A binder for this site has to cover exposed aromatic and aliphatic side chains while accommodating the charged groups, several of them acidic, that lie close by. The site is a largely helical surface of a putative addiction module antidote protein from unclassified Candidatus Dependentiae, and the binder is a 79-residue miniprotein. Every structure and outcome described here comes from computation, with no measurement behind it.

Target sequence: MKRSQAFNDLLVESLKDPQEAIAYLNAVLEDCKDGGQESQAVLLFAFKNVIEAQGGITQLAKKSGLGRESLYKTLSHKGNPKLSTLTTLINAMGFDLKICIPSKR

Starting binder: MLTAEERWEKSKKKFKELAEKFKKEKEKNKGPKGYSPKERRYKLKIKRKAAKLQVRAEMEGIDPDELDELMDLFAEVFQ

Computed backbone of the complex, before any changes:
Amino acid sequence: MKRSQAFNDLLVESLKDPQEAIAYLNAVLEDCKDGGQESQAVLLFAFKNVIEAQGGITQLAKKSGLGRESLYKTLSHKGNPKLSTLTTLINAMGFDLKICIPSKR
Amino acid sequence: MLTAEERWEKSKKKFKELAEKFKKEKEKNKGPKGYSPKERRYKLKIKRKAAKLQVRAEMEGIDPDELDELMDLFAEVFQ
């Protein structure tokens, strides 16, 4: 087991609290304003972290009706999910997608 | 245009600066309760930066030992 896994375990544990998961996802979205490839990859990585906190990709696949292997590919750093896939995932995770005016801070 | 290695070194430097600011904030907030809104904001920044560095390391093929070093620092600071 790599020592870097200790941080990832701590991160996933913290994200089991839905309020922390939402704060994390929204903070990552604020960093992704440029729409670039790296920004998208970071966002997908953050989704994987939260999904792991909620029981993992296999459980989410059952809940959402999406294929497990498709989710692995979609959530990879090269993934480019369709809008319908993204909204399905967000709702399956128990969250809603909303539009807001950015904070000045 | 920066190379992959140059981007990585810049990211490492910025994270270490963040870690130092967080340590200072923790020392200022060693009051009776321990947590503060500012400390929580720094922890959230650490979570975001760790995600970015892990993705960058994967996309740019950064030496796993260098990533492991930073991940150990993340764990130490996050606690």

The binder's second helix runs along the target from Glu20 and Tyr24 to Phe45 and Glu38, while its third helix covers target Phe7 and Leu10. Substitutions are always in the binder. Each mutant is built from, and compared with, the incumbent, meaning the best design so far.

## Mutant 1

Arg56 to Pro with Ala75 to Gly ranks worse than the starting design. Proline still touches target Glu38 but cannot keep the arginine's salt bridge, and glycine only grazes target Phe7, where alanine rested. Both residues tend to destabilize helices, so either could be responsible.

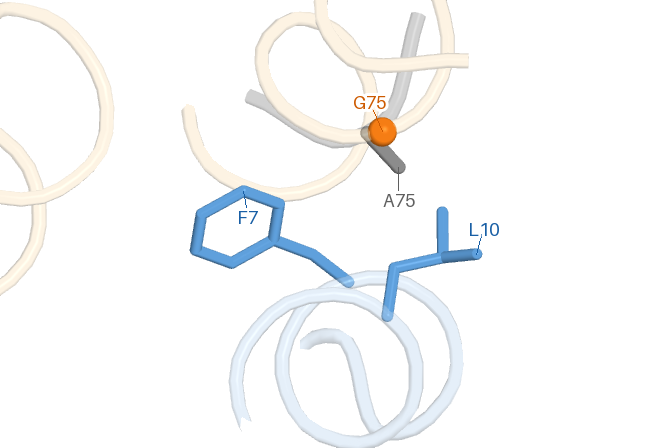
Ala75 to Gly near target Phe7 and Leu10, with the old side chain gray, the new residue orange and the target's residues blue. In every panel, a dashed line is a polar contact in that particular model; the text counts only contacts that most of the models share.

## Mutant 2

Val55 to Glu with Gln79 to Glu scores far below the incumbent. Glu55 occupies the valine's place against target Ala41, Val42 and Phe45, and Glu79 nearly loses contact with target Leu10. Binder Glu58 also drops its hydrogen bond to target His77. The likeliest cost is that of stripping water from a carboxylate on a nonpolar patch.

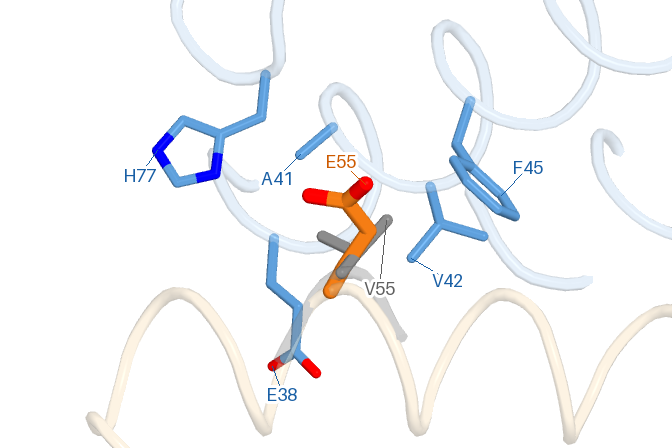
Val55 to Glu beside target Ala41, Val42 and Phe45.

## Mutant 3

Arg48 to Gln with Val55 to Leu is predicted to weaken binding. Gln48 replaces a salt bridge to target Asp31 with a hydrogen bond. Leu55 keeps target Ala41 and Val42 but loses Phe45, which suggests that shape matters here as well as hydrophobicity, though the two effects cannot be separated.

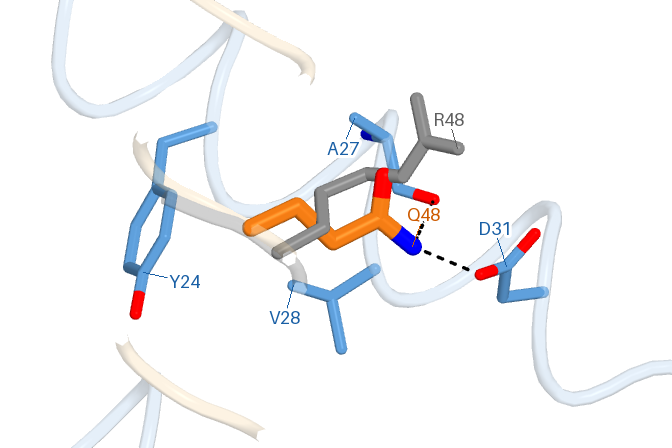
Arg48 to Gln near target Ala27, Val28 and Asp31.

## Mutant 4

Lys47 to Glu with Met71 to Pro ranks about level with the incumbent. Glu47 still lies against target Leu11 and Tyr24 but gives up the lysine's polar links to target Ser14 and Glu20. Binder Lys43 pairs with that glutamate instead, perhaps compensating. Pro71 leaves target Ser4 and Phe7, and the contacts do not show why this is tolerated.

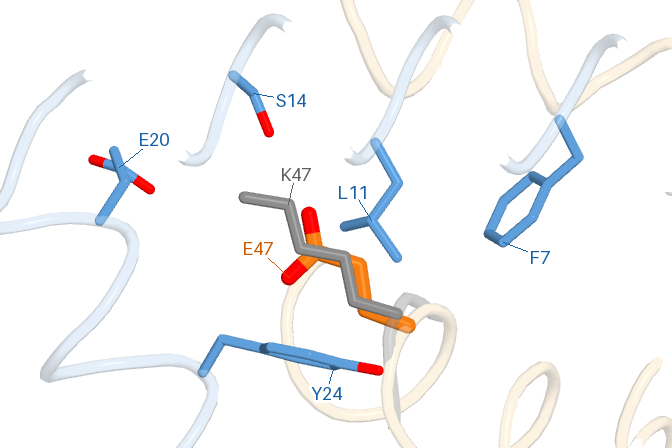
Lys47 to Glu among target Leu11, Ser14, Glu20 and Tyr24.

## Mutant 5

Arg56 to Ile with Glu58 to Leu leaves predicted binding essentially unchanged. A salt bridge to target Glu38 and a hydrogen bond to target His77 both become simple packing contacts. Binder Arg7 and Lys49 form new salt bridges with target Glu38 and Asp31, respectively, which may offset the loss.

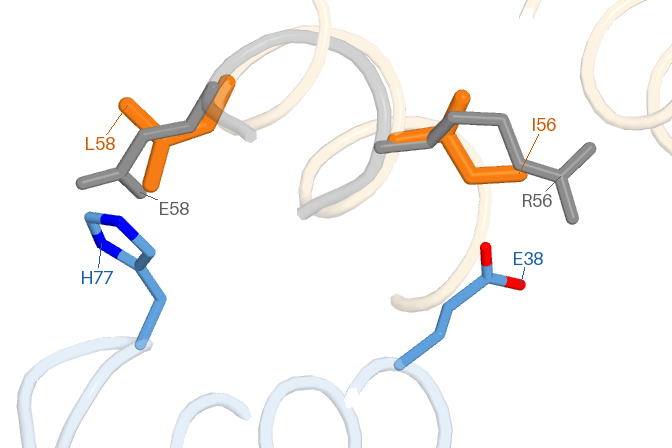
Arg56 to Ile and Glu58 to Leu beside target Glu38 and His77.

## Mutant 6

Ala51 to Ile with Arg56 to Ile scores below the incumbent. Where alanine touched only target Phe45, Ile51 also reaches Tyr24, Val42 and Ala46, but the binder's third helix sheds contacts with target Phe7 and Leu10. Ile56 again lacks the salt bridge, yet is tolerated in mutant 5, so suspicion falls on bulk at position 51 shifting the fit.

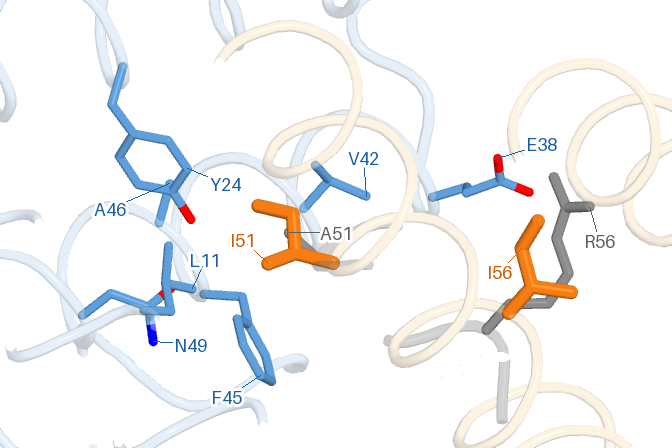
Ala51 to Ile and Arg56 to Ile with target Tyr24, Glu38, Val42 and Phe45.

## Mutant 7

Lys47 to Phe with Ala51 to Leu is predicted to impair binding. Phe47 trades the lysine's polar bonds for wider packing that includes target Phe7, and Leu51 spreads across target Val42, Phe45 and Ala46. Hydrogen bonds to target Asn8 and His77 disappear. This again fits limited room at position 51, although the phenylalanine may contribute.

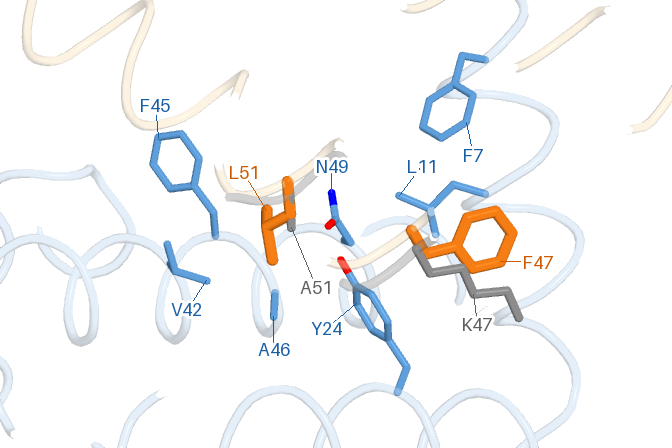
Lys47 to Phe and Ala51 to Leu against target Phe7, Leu11, Tyr24 and Phe45.

## Mutant 8

Asp68 to Tyr with Met71 to Leu scores about the same as the incumbent. Tyr68 exchanges a hydrogen bond to target Ser4 for one to Gln5 and rests against both. Leu71 lets go of target Ser4 but retains Phe7. These exchanges appear roughly even.

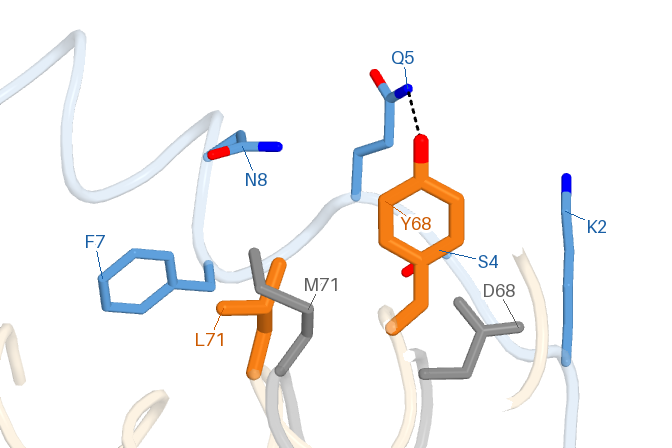
Asp68 to Tyr and Met71 to Leu near target Ser4, Gln5 and Phe7.

## Mutant 9

Leu44 to Val with Gln54 to Met makes little difference to the ranking. The shorter Val44 keeps target Ala23 but no longer reaches Tyr24 or Ala27. Met54 loses the hydrogen bond to target Asn8 and touches Phe7 as well as Phe45, so packing gained in one place may balance losses elsewhere.

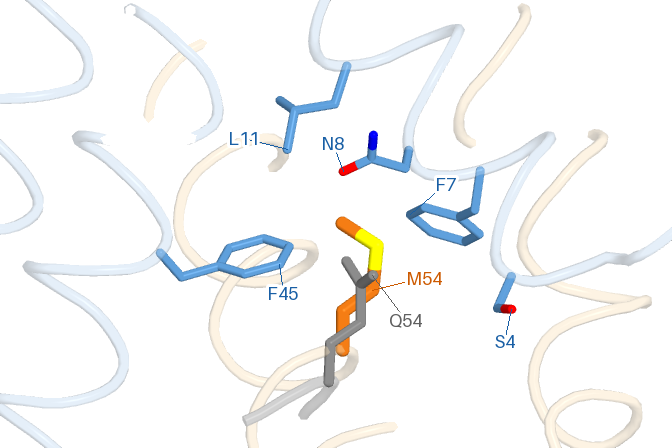
Gln54 to Met among target Phe7, Asn8 and Phe45.

## Mutant 10

Arg40 to Leu with Val55 to Pro ranks far worse. The complex cannot be modelled with confidence, so the new contacts are unknown. Leucine cannot reproduce the salt bridge to target Glu20, and proline plausibly distorts the second helix just where it meets target Val42 and Phe45.

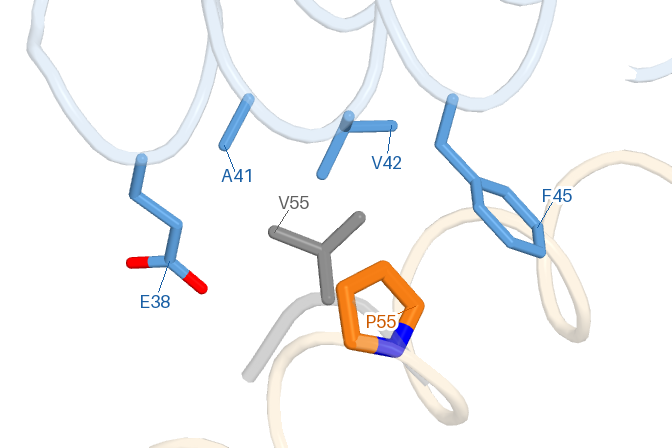
Val55 to Pro with target Ala41, Val42 and Phe45.

## Mutant 11

Ala50 to Gly with Gln54 to Leu is predicted to diminish binding sharply, and no reliable placement emerges. Glycine removes the methyl group that touched target Phe7 and may loosen the helix. Leucine cannot hydrogen-bond to target Asn8, but mutant 9 tolerates losing that bond, so this alone is an unlikely explanation.

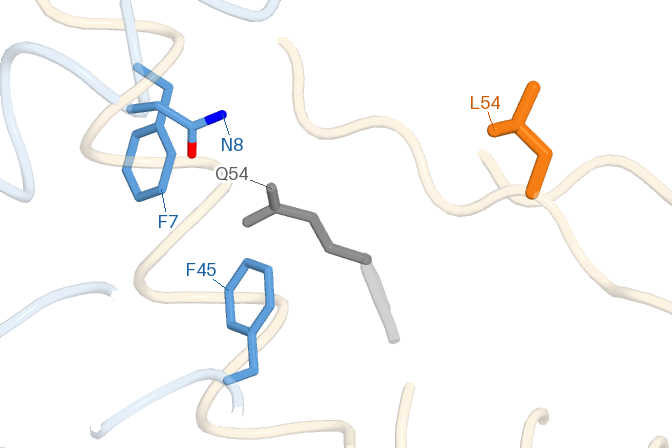
Gln54 to Leu, laid onto the incumbent's pose, with target Phe7, Asn8 and Phe45.

## Mutant 12

Arg40 to Val with Met59 to Lys roughly ties with the incumbent, which is still the starting design. Val40 forfeits the salt bridge to target Glu20 and finds no lasting partner. Lys59 merely brushes target Glu38, whereas methionine lay against both it and Gln37. Neither original interaction seems essential in this background.

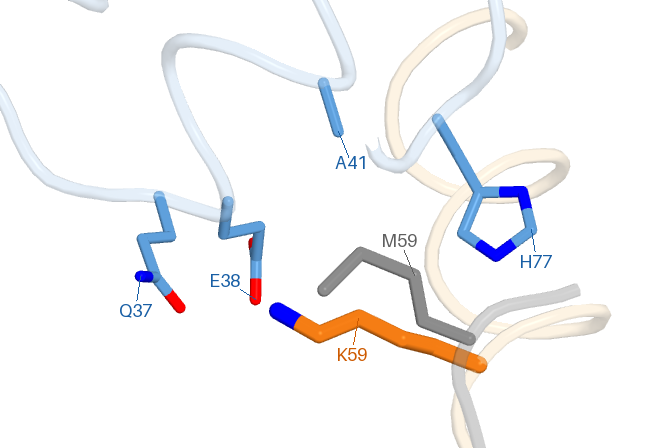
Met59 to Lys beside target Gln37 and Glu38.

## Mutant 13

Lys49 to Met with Asp68 to Glu scores above the starting design and becomes the incumbent. Neither new residue holds a steady contact with the target, and the aspartate's hydrogen bond to target Ser4 is lost. Elsewhere, binder Arg48 gains a salt bridge to target Glu30, and binder Lys52 one to target Asp31. The benefit may be indirect, perhaps through helix stability, but the contacts do not settle it.

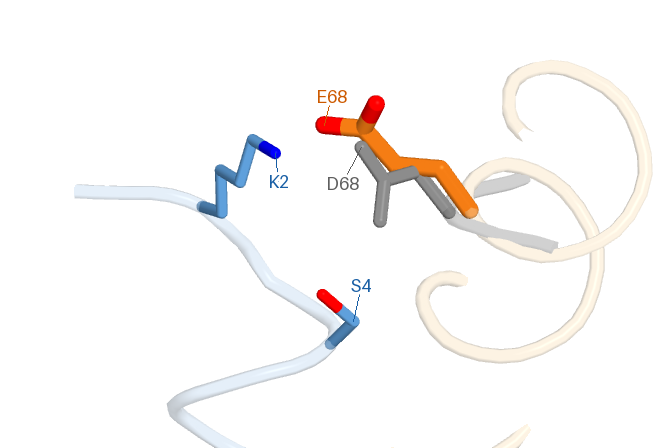
Asp68 to Glu near target Lys2 and Ser4.

## Mutant 14

Lys47 to Leu, Arg48 to Ala and Val55 to Ile together are predicted to strengthen binding, and all three are carried forward. Leu47 gives up the bonds to target Ser14 and Glu20, keeps Leu11 and Tyr24, and adds Phe7. Ala48 stays against target Ala27 and Val28 without the arginine's salt bridges. Ile55, branched near the backbone like valine, retains target Ala41, Val42 and Phe45. Better nonpolar fit apparently outweighs the lost charge pairs, though no single substitution can be credited.

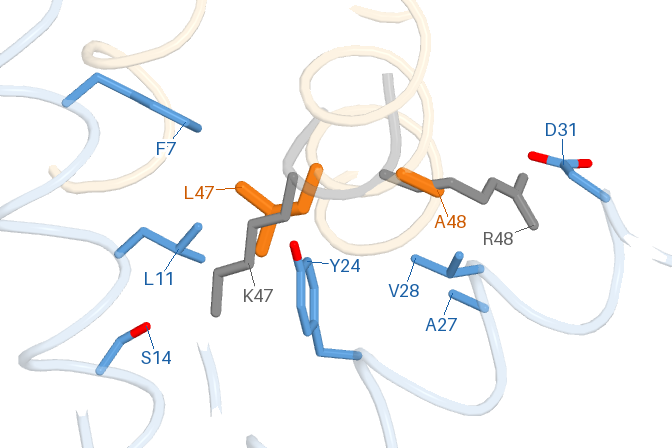
Lys47 to Leu and Arg48 to Ala with target Phe7, Leu11, Tyr24, Ala27 and Val28.

## Mutant 15

Arg40 to Asp, Lys52 to Pro and Glu68 to Leu together score far below the new incumbent, with no trustworthy model of the complex. Aspartate would face a like charge in target Glu20, and proline interrupts the helix where lysine touched target Val42. Both are plausible causes. Glu68 only skimmed the target's N-terminal end, so the leucine's role is harder to judge.

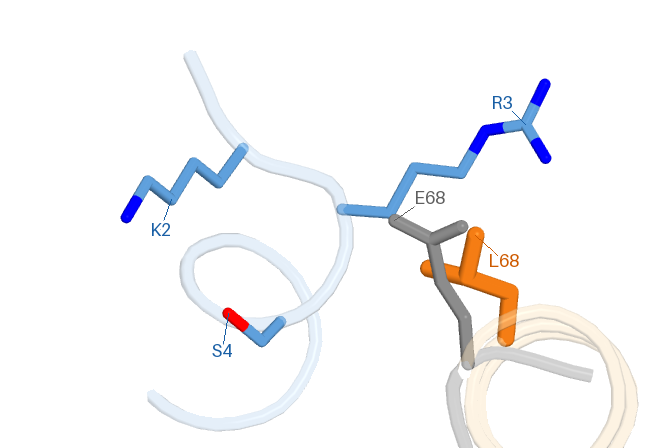
Glu68 to Leu with target Lys2, Arg3 and Ser4.

## Mutant 16

Arg7 to Ile, Ala51 to Ile and Asp72 to Glu are predicted to weaken binding greatly, leaving the binder's position uncertain. In the incumbent, Arg7 has no stable contact across the interface and Asp72 pairs with target Arg3. Another setback with a larger residue at position 51 supports the idea of crowding near target Phe45, without isolating it.

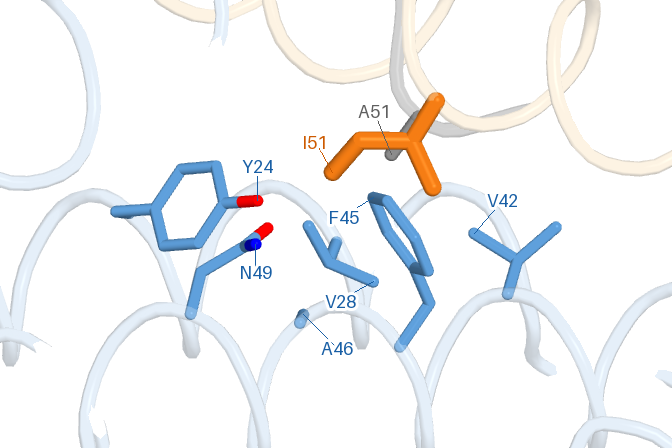
Ala51 to Ile with target Tyr24, Val42, Phe45 and Ala46.

## Mutant 17

Ile55 to Tyr with Asp72 to Gln ranks far worse than the incumbent. Tyr55 loses target Phe45 and lies against Glu38, Ala41 and Val42, while Gln72 abandons the salt bridge to target Arg3. Binder Leu47 also comes away from target Phe7 and Leu11. The ring may be too large to seat properly, and the lost charge pair may add to the cost.

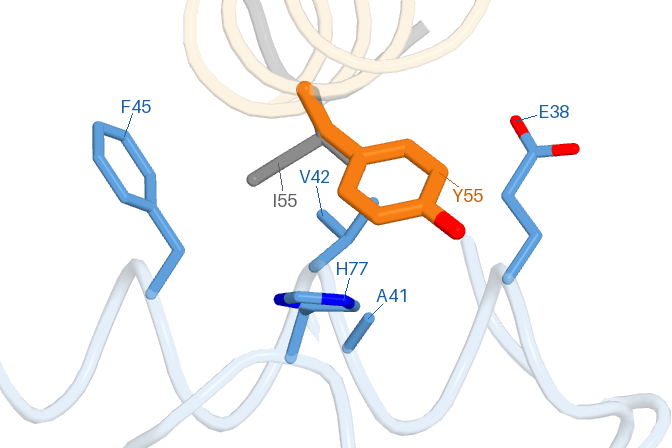
Ile55 to Tyr beside target Glu38, Ala41, Val42 and Phe45.

## Mutant 18

Leu44 to Val with Met59 to Lys is predicted to impair binding severely. Here Val44 adds target Tyr24 and Ala27 to the leucine's contact with Ala23, while Lys59 keeps only a faint contact with target Gln37 and Glu38. Binder Phe78 loses target Leu10 and Leu11. The contacts do not readily explain so large a drop. Each substitution appears in a neutral pair earlier (mutants 9 and 12), so tolerance seems to depend on the surrounding sequence.

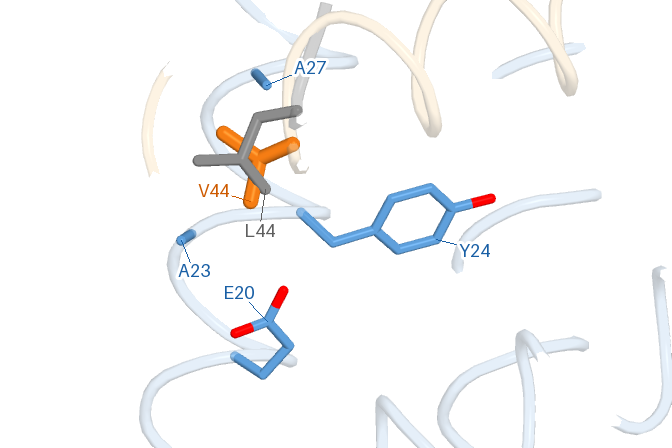
Leu44 to Val near target Ala23, Tyr24 and Ala27.

## Mutant 19

Arg40 to His with Lys52 to Arg ranks better, and both substitutions are kept. His40 rests on target Glu20 and hydrogen-bonds to it in place of the salt bridge. Arg52 preserves the lysine's contact with target Val42, and adds salt bridges to target Asp31 and Glu38 and hydrogen bonds to target Ser39 and the Asp31 backbone. A guanidinium group can engage several acceptors at once, making Arg52 the likelier contributor, though it is not tested alone.

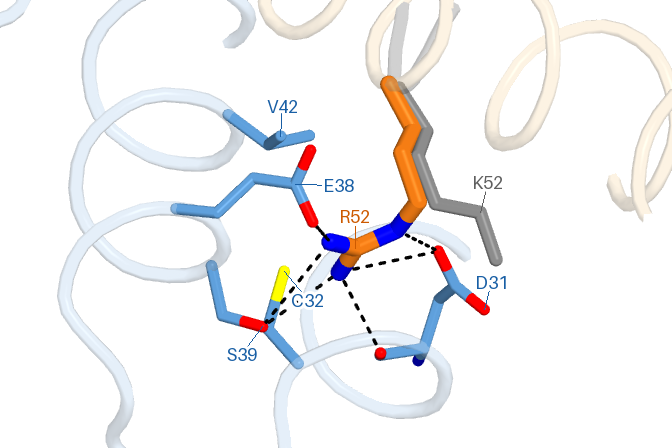
Lys52 to Arg among target Asp31, Glu38, Ser39 and Val42.

## What the predictions favor

Mutant 19 is the best design overall, ranking far above the start with a confidently predicted interface. It carries Met49 and Glu68 from mutant 13; Leu47, Ala48 and Ile55 from mutant 14; and its own His40 and Arg52.

Final binder: MLTAEERWEKSKKKFKELAEKFKKEKEKNKGPKGYSPKEHRYKLKILAMAARLQIRAEMEGIDPDELEELMDLFAEVFQ

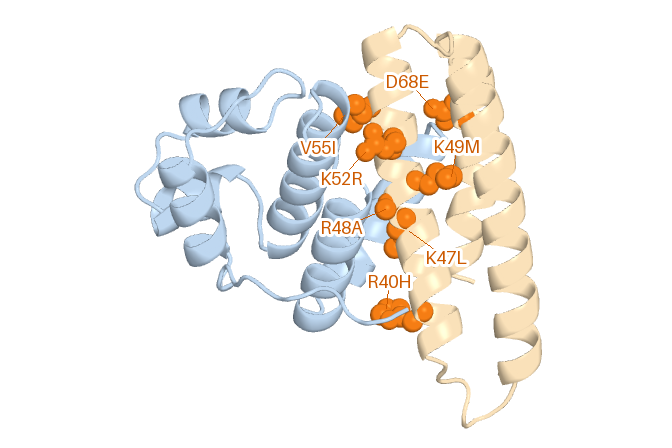
The final complex, with the target pale blue, the binder pale orange and side chains that differ from the start as orange spheres.

The predictions favor a closely fitted nonpolar face on the binder's second helix. Leucine at position 47 spans target Phe7, Leu11 and Tyr24, while alanines at 48, 50 and 51 meet target Val28, Phe7 and Phe45, respectively. Position 51 appears to need a small side chain, since every mutant that enlarges it ranks worse. Position 55 suits isoleucine or valine against target Ala41, Val42 and Phe45. From the third helix, binder Met71, Phe74 and Phe78 complete the cover over target Phe7, although the two phenylalanines are never varied.

Around this core, the favored design sets arginine at 52 between target Asp31 and Glu38, histidine at 40 on target Glu20, glutamine at 54 on target Asn8, and acidic residues at 68 and 72 by target Arg3 and Ser4. Several starting salt bridges appear dispensable, and extra contacts alone do not ensure a better rank. The predictions argue against bulk at 51, a charge or an aromatic ring at 55, proline or glycine in the second helix, and Val44 combined with Lys59.